Mutations of a nanobody designed against a bacterial endonuclease

The nanobody covered a surface of the endonuclease made up of a largely hydrophobic strand, nearby helices and adjoining loops. All structures and binding effects described here were predicted by computation, not measured in the laboratory.

Target sequence: MYLYIVQSQKDFSFYIGTTERLMERLKEHNKGLSTFTRTKRPWILVYCEWYRSKTDCLKRERQLKKHKMGWRKIKERIKNSIMRG

Starting nanobody: QVKLQESGGGLVQPGESLTLSCAVSVRVSSFYSSGWYRQAPGKQREMVASIFFDGTTHYLDSVKGRFTVSRDNTKNTVKLQMNSLKPEDTAIYYCNAYLIRRGRVDHYWGQGTQVTVSS

The two are predicted to dock like this:
């Protein structure tokens, strides 16, 4: 299962999600099939992690959404993969 | 490695058309996404048009209906047809491409081509 982070190329904001099918989920976001991400299309993948355990992946997602430090450290590591807003 | 080279920029009058081309050194069908960004002096770079591997396209609101992004698998290029050009479209236009492989996102940029629409 993938934890993934995408960046809007419209306003450069980020979205964190999880999926078992990364490429299909990215396609869904950019086709407007997700209400939350539809208005800020297109979205580009900037980070992902793979977990064998679905439970571990969901834990990680919850951690990153709740604790600013974890997300801040990822942004520092991927500076060259993200666009400045 | 992957090389992107823009061409087709120039000076035009308002209402005229230009076609930008981006020659790529790998198969254009290999890109997850490719397209065009622009940057005017003193402004931030903005996405103008993009085309995804499945043919889905996205446009900046101010160019929608006037600009068309496409790819030519035979000539191995990404194109931007720009119709009804306005002075506000004056900028350096950059070709861009994204490759996703083995959990990695690689971004590629061309050197840019100047488009100037006289006021």
């Amino acid at each position: 299962m993938y934890l993934y982070i995408v960046q809007s190329q419209k306003d450069f904001s980020f979205y964190i999600g999880t999926t078992e099918r990364l490429m299909e989920r990215l396609k869904e976001h950019n086709k407007g099939l997700s209400t939350f991400t539809r208005t800020k299309r297109p979205w580009i993948l900037v980070y992902c992690e793979w977990y064998r355990s679905k439970t571990d992946c969901l834990k990680r997602e919850r951690q990153l959404k709740k604790h600013k430090m974890g997300w801040r450290k990822i942004k520092e590591r991927i500076k060259n993969s993200i666009m400045r807003g | 490695q992957v090389k992107l080279q823009e061409s087709g920029g120039g000076l035009v009058q308002p209402g005229e058309s230009l076609t930008l081309s981006c020659a790529v050194s790998v198969r254009v069908s290999s890109f997850y996404s490719s397209g065009w960004y622009r940057q005017a002096p003193g402004k931030q770079r903005e996405m103008v048009a993009s085309i995804f591997f499945d043919g889905t396209t996205h446009y900046l609101d101010s160019v929608k209906g006037r600009f068309t992004v496409s790819r030519d698998n035979t000539k191995n290029t990404v194109k931007l047809q720009m119709n009804s050009l306005k002075p506000e479209d004056t900028a350096i236009y950059y070709c861009n491409a994204y490759l996703i492989r083995r959990g990695r996102v690689d971004h590629y940029w061309g050197q840019g081509t100047q488009v100037t629409v006289s006021s």

Residues are numbered sequentially along each chain, not by an antibody convention. Initially, the nanobody's CDR1 and CDR2 met the target helix spanning M23 to K31 and the loop at R41 and P42. CDR3 lay against target strand residues I44 and L45 and reached S81, while the framework touched target Q9, P42, M83 and G85. Each round mutated the running best and was compared with it.

Round 1 introduced Y98L/G103S in CDR3, where Y98 had rested on target I44 and G103 had grazed target C48. Under these mutations, predicted binding was worse. The variant could not be placed reliably on the target, and neither mutation could be blamed individually.

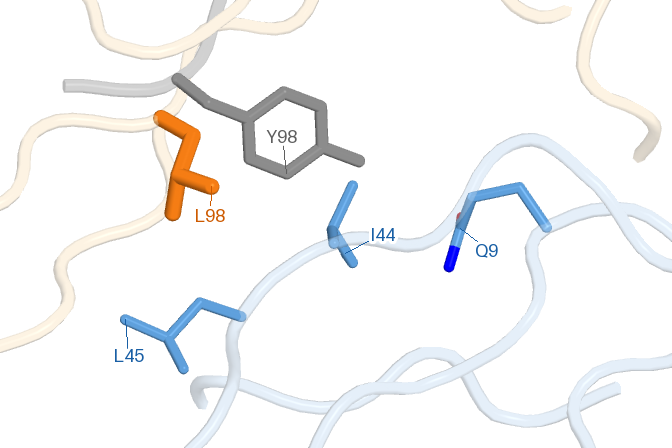
Y98L near target Q9, I44 and L45, with the old side chain gray, the new one orange and target residues blue. The close-ups each come from a single predicted structure, whose polar contacts are dashed; the description keeps to bonds found in a majority of the models.

Round 2 tested F52D/Y98Q. F52, in CDR2, had packed against target N30, P42 and I44, and Y98 against I44. In the computations, the pair was predicted to weaken binding. No dependable binding geometry emerged. A carboxylate beside proline and isoleucine may have been costly, although its effect was not separated from that of Y98Q.

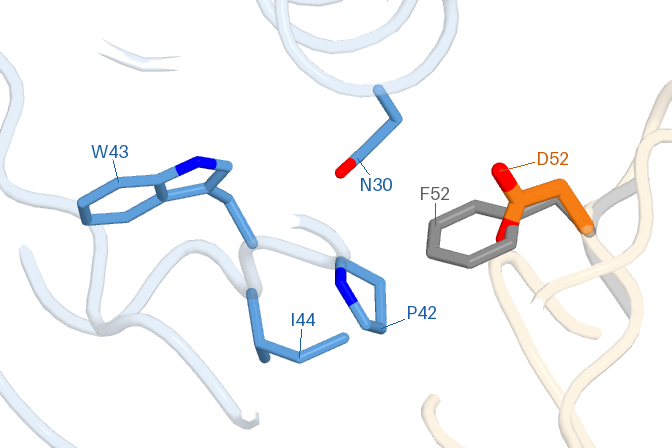
F52D overlaid on the earlier pose, with target N30, P42, W43 and I44.

Round 3 combined Y32L/T56V. Y32, in CDR1, had lain against target M23 and L26, whereas T56, in CDR2, only brushed target N30 and K31. Taken together, the mutations appeared to disfavor binding in the model. The pose was uncertain. Leucine may have covered the hydrophobic helix face less well than tyrosine, but T56V could also have contributed.

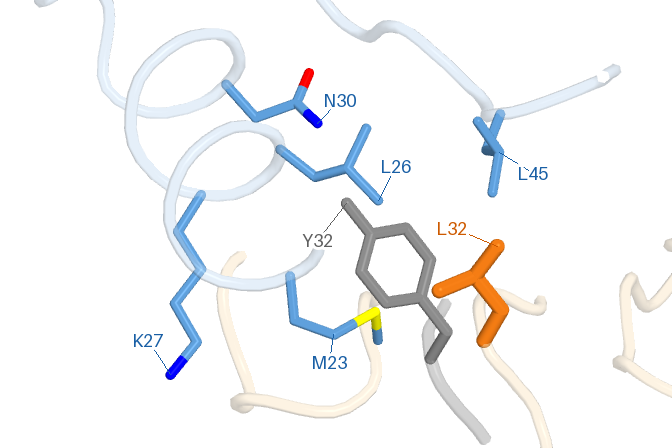
Y32L beside target M23, L26, K27, N30 and L45.

Round 4 made H58V in CDR2. The histidine had packed against target N30, R41 and P42 and hydrogen-bonded to the N30 backbone. Under H58V, computed binding was poorer. The complex could not be modelled with confidence; valine was probably too short to replace the ring's packing.

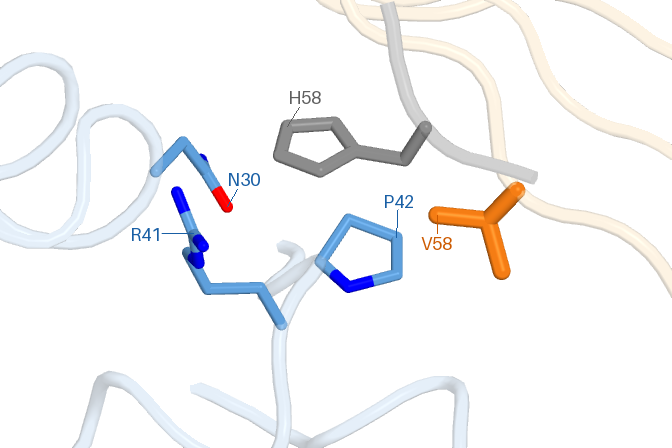
H58V with target N30, R41 and P42.

Round 5 tried H58F, replacing the same histidine against target N30, R41 and P42. The mutation was predicted to strengthen binding and entered the running best. Phenylalanine kept the packing against these residues without the hydrogen bond. This suggested that a flat ring, well suited to lying against proline and arginine, mattered more than the polar contact.

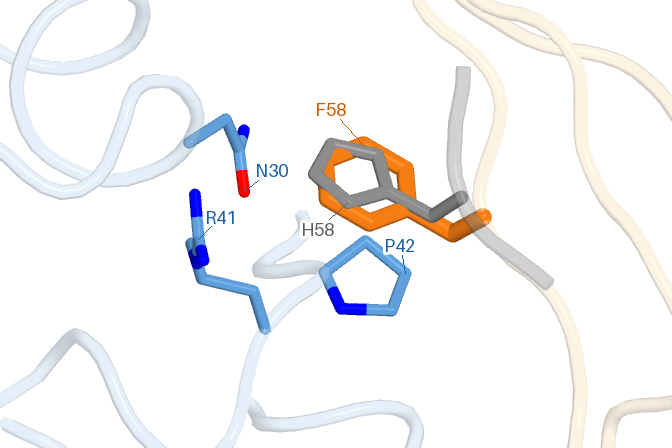
H58F with target N30, R41 and P42.

Round 6 introduced V105L in CDR3, where valine had touched target L45. On its own, V105L appeared roughly neutral for predicted binding and was not kept. The L45 contact gave way to a hydrogen bond from the leucine's backbone to target S81. Nanobody Y37 shifted its hydrogen bond to the backbone of target Q9 and gained packing on F12, while nanobody Y98 reached Q9. Nanobody Y32 left target M23, and nanobody Q44 lost its bond to the target G85 backbone. These gains and losses may have cancelled.

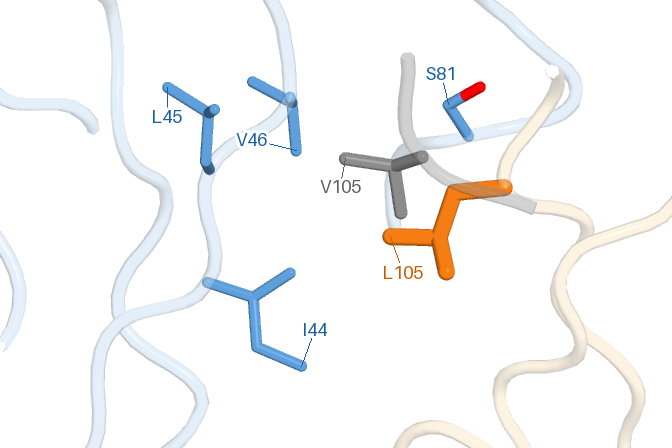
V105L near target I44, L45, V46 and S81.

Round 7 made I100V, shortening a CDR3 side chain that had packed on target L45. Under I100V, predicted binding was essentially unaffected, and isoleucine was retained. Valine made no persistent contact with the target, suggesting that the original contact contributed little in this design.

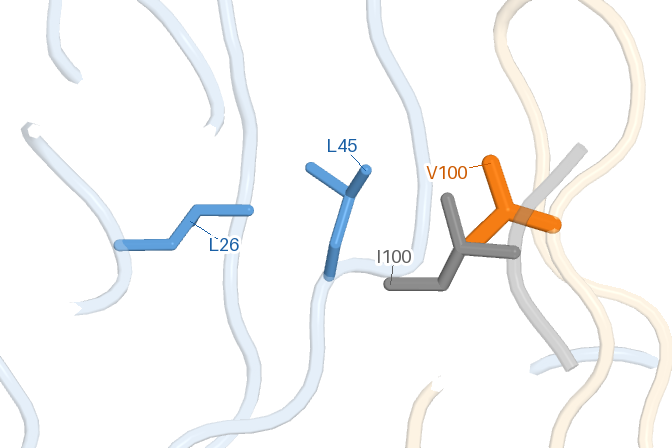
I100V near target L26 and L45.

Round 8 paired S33Y/V105T. S33, in CDR1, had scarcely reached target I44, and V105 had lain against target L45. The pair was predicted to improve binding, and both joined H58F in the running best. Y33 packed on I44, plausibly covering hydrophobic surface that serine could not. T105 hydrogen-bonded to the L45 backbone and, through its own backbone, to target S81, while the bond between nanobody Q44 and target G85 was lost. This round alone could not apportion the gain.

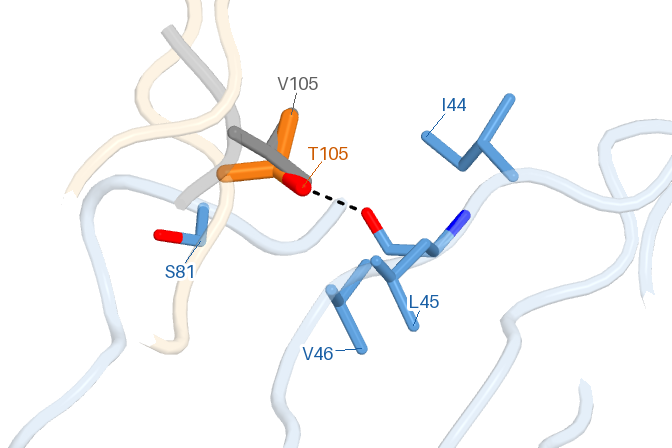
V105T near target I44, L45, V46 and S81.

Round 9 tested F52W, enlarging a ring that now rested on target P42. Taken on its own, F52W appeared to disfavor binding strongly in the model. No trustworthy pose was obtained, perhaps because the indole was too bulky for the available space.

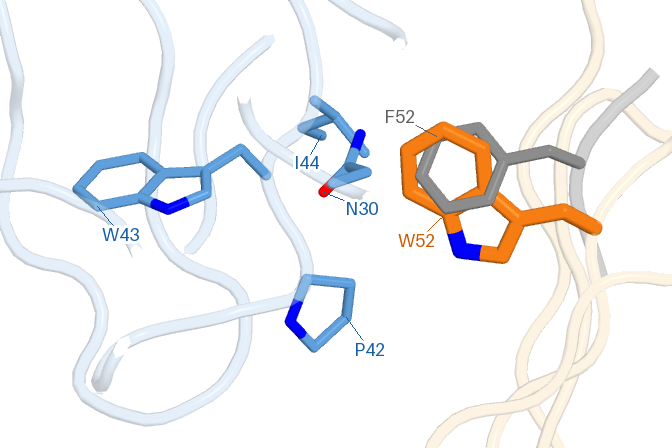
F52W with target N30, P42, W43 and I44.

Round 10 made F52A, removing the same ring from target P42. Under F52A, predicted binding was far worse. Alanine had no lasting target contact. Nanobody Y32 lost target M23 and nanobody F58 lost target N30, while nanobody Y37 switched to the backbone of target Q9 and nanobody M47 met target K10. With the tryptophan result, this suggested that a phenylalanine-sized group helped seat the whole interface.

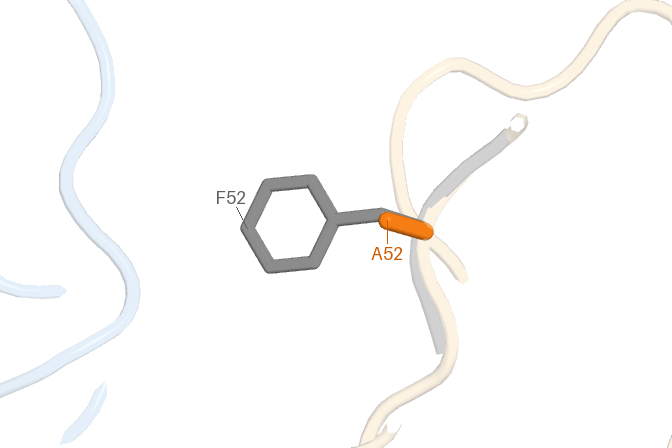
F52A, with the old binder overlaid on the new pose and no target residue close enough to be drawn.

Round 11 was the reversion T105V. Threonine had hydrogen-bonded to the target L45 backbone and, through its main chain, to target S81. The reversion was predicted to leave binding about the same, so threonine stayed. Valine preserved the S81 bond and packed on target V46. The hydroxyl thus seemed dispensable, pointing to S33Y as the likelier source of the gain in round 8.

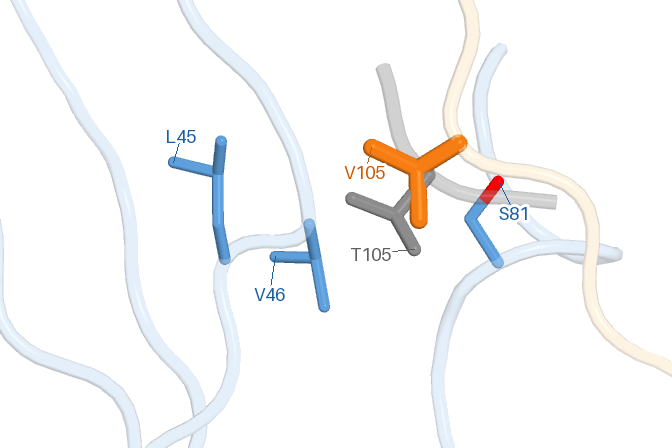
T105V with target L45, V46 and S81.

Round 12 combined Y32A/Y98F. Y32 had contacted target M23 and I44, and Y98 had also touched I44. Together, the mutations appeared highly unfavorable for computed binding. The variant's placement was unresolved. Losing the whole ring at position 32 seemed a likelier cause than losing a hydroxyl at 98, consistent with round 3, although neither mutation was isolated.

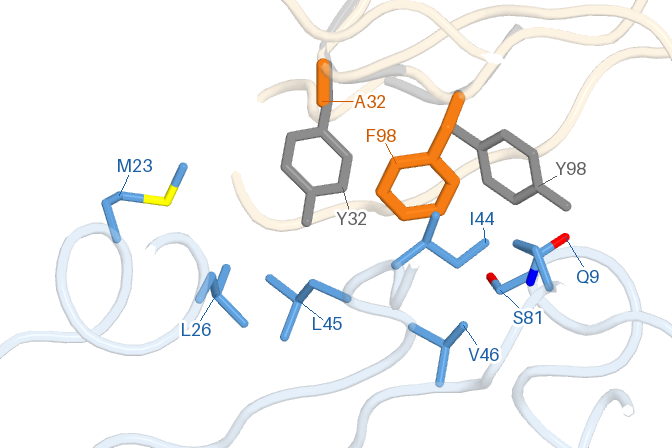
Y32A/Y98F overlaid on the earlier pose, with target residues including M23, L26, I44 and L45.

Round 13 introduced F58L, replacing the ring that lay against target N30, R41 and P42. Under F58L, modelled binding was much worse. No reliable pose remained. Hydrophobicity alone apparently did not suffice, since branched leucine, like valine, lacks a flat face.

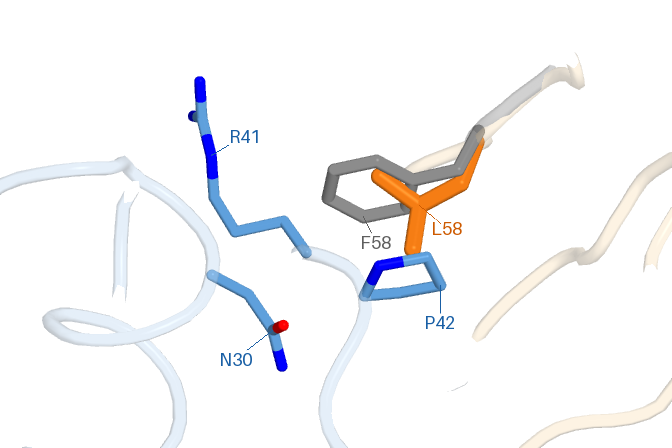
F58L overlaid on the earlier pose, with target N30, R41 and P42.

Round 14 tried F58S at the same contact with target N30, R41 and P42. The mutation was predicted to weaken binding greatly. The pose was again uncertain. A small polar group presumably left this patch uncovered, in keeping with a preference for an aromatic ring.

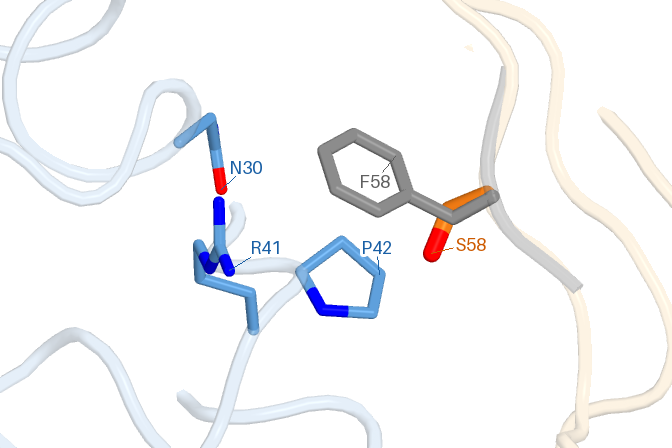
F58S overlaid on the earlier pose, with target N30, R41 and P42.

Round 15 tested F53Y/Y98R. F53, in CDR2, had packed on target M23 and K27, and Y98 on target I44. The pair appeared about neutral for predicted binding and was not carried forward. Y53 kept M23 but lost K27. R98 lay against target I44 and M83 and hydrogen-bonded to the S81 backbone. Unless the mutations offset each other, position 98 did not seem to need a ring.

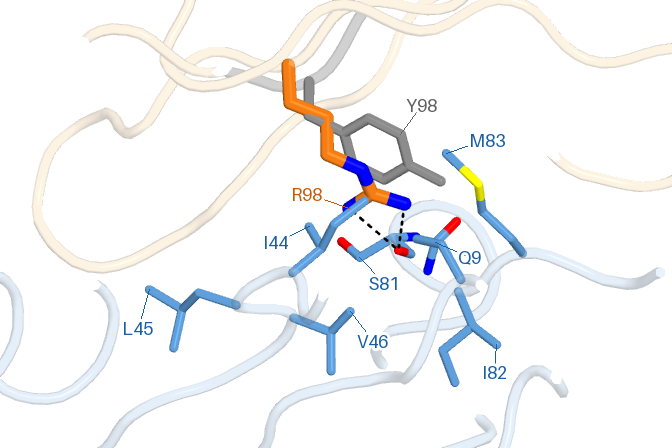
Y98R among target residues including Q9, I44, S81 and M83.

Round 16 made Y98G, removing the side chain that had rested on target I44. Under Y98G, predicted binding was better, and the variant became the running best. Glycine made no sustained target contact. However, nanobody Y32 gained packing on target L26, nanobody Q44 on target G85 and nanobody D54 on target K27, while nanobody M47 lost target Q9. The extra room or flexibility may have let neighboring residues settle, but the contacts did not establish a cause.

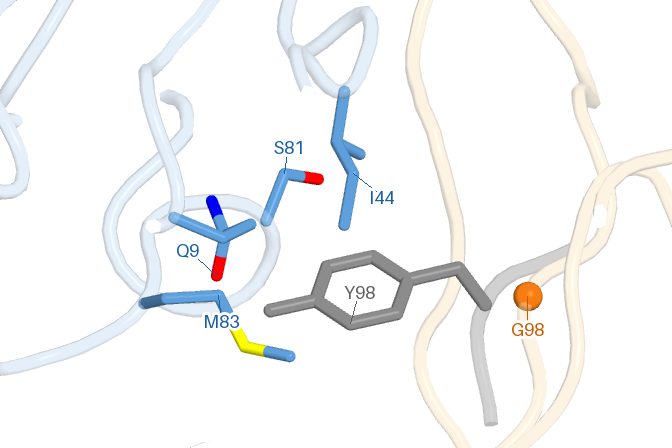
Y98G near target Q9, I44, S81 and M83.

The best design overall carried S33Y/H58F/Y98G/V105T. It was predicted to bind far better than the starting nanobody, and its interface was modelled with confidence.

Final nanobody: QVKLQESGGGLVQPGESLTLSCAVSVRVSSFYYSGWYRQAPGKQREMVASIFFDGTTFYLDSVKGRFTVSRDNTKNTVKLQMNSLKPEDTAIYYCNAGLIRRGRTDHYWGQGTQVTVSS

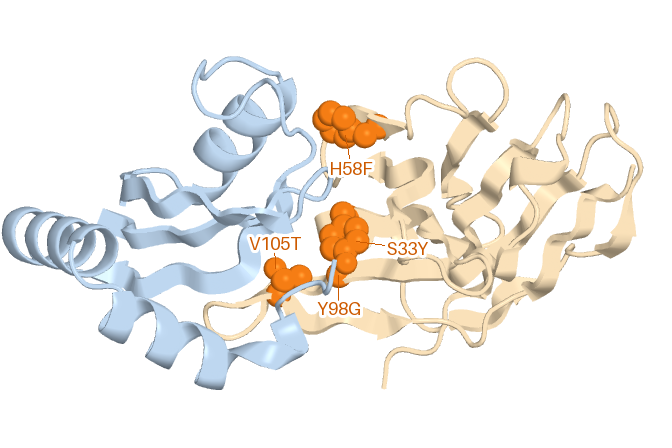
The final complex, with the target pale blue, the nanobody pale orange and side chains that differ from the start as orange spheres.

The predictions favored aromatic coverage of the target's loop and strand. The clearest preferences were for phenylalanine at nanobody position 58, against target N30, R41 and P42, and at 52, against target P42, W43 and I44. Tyrosine was favored at 33, over target I44, and probably at 32, across target M23, L26, I44 and L45, though 32 was only mutated in pairs.

CDR3 was more permissive. Position 100 tolerated valine, and 105 accepted valine, leucine or threonine. Glycine was favored over tyrosine at 98, despite offering no steady contact. In the final model, nanobody G103, R104, T105 and H107 hydrogen-bonded to the backbone of target C48, R77, L45 and S81, respectively, and framework Y37 and W109 covered target M83, although the individual worth of most of these contacts was untested. The predictions argued against small or aliphatic side chains at 58, against shrinking or enlarging the ring at 52 and, less certainly, against an acidic residue at 52 or removal of the ring at 32.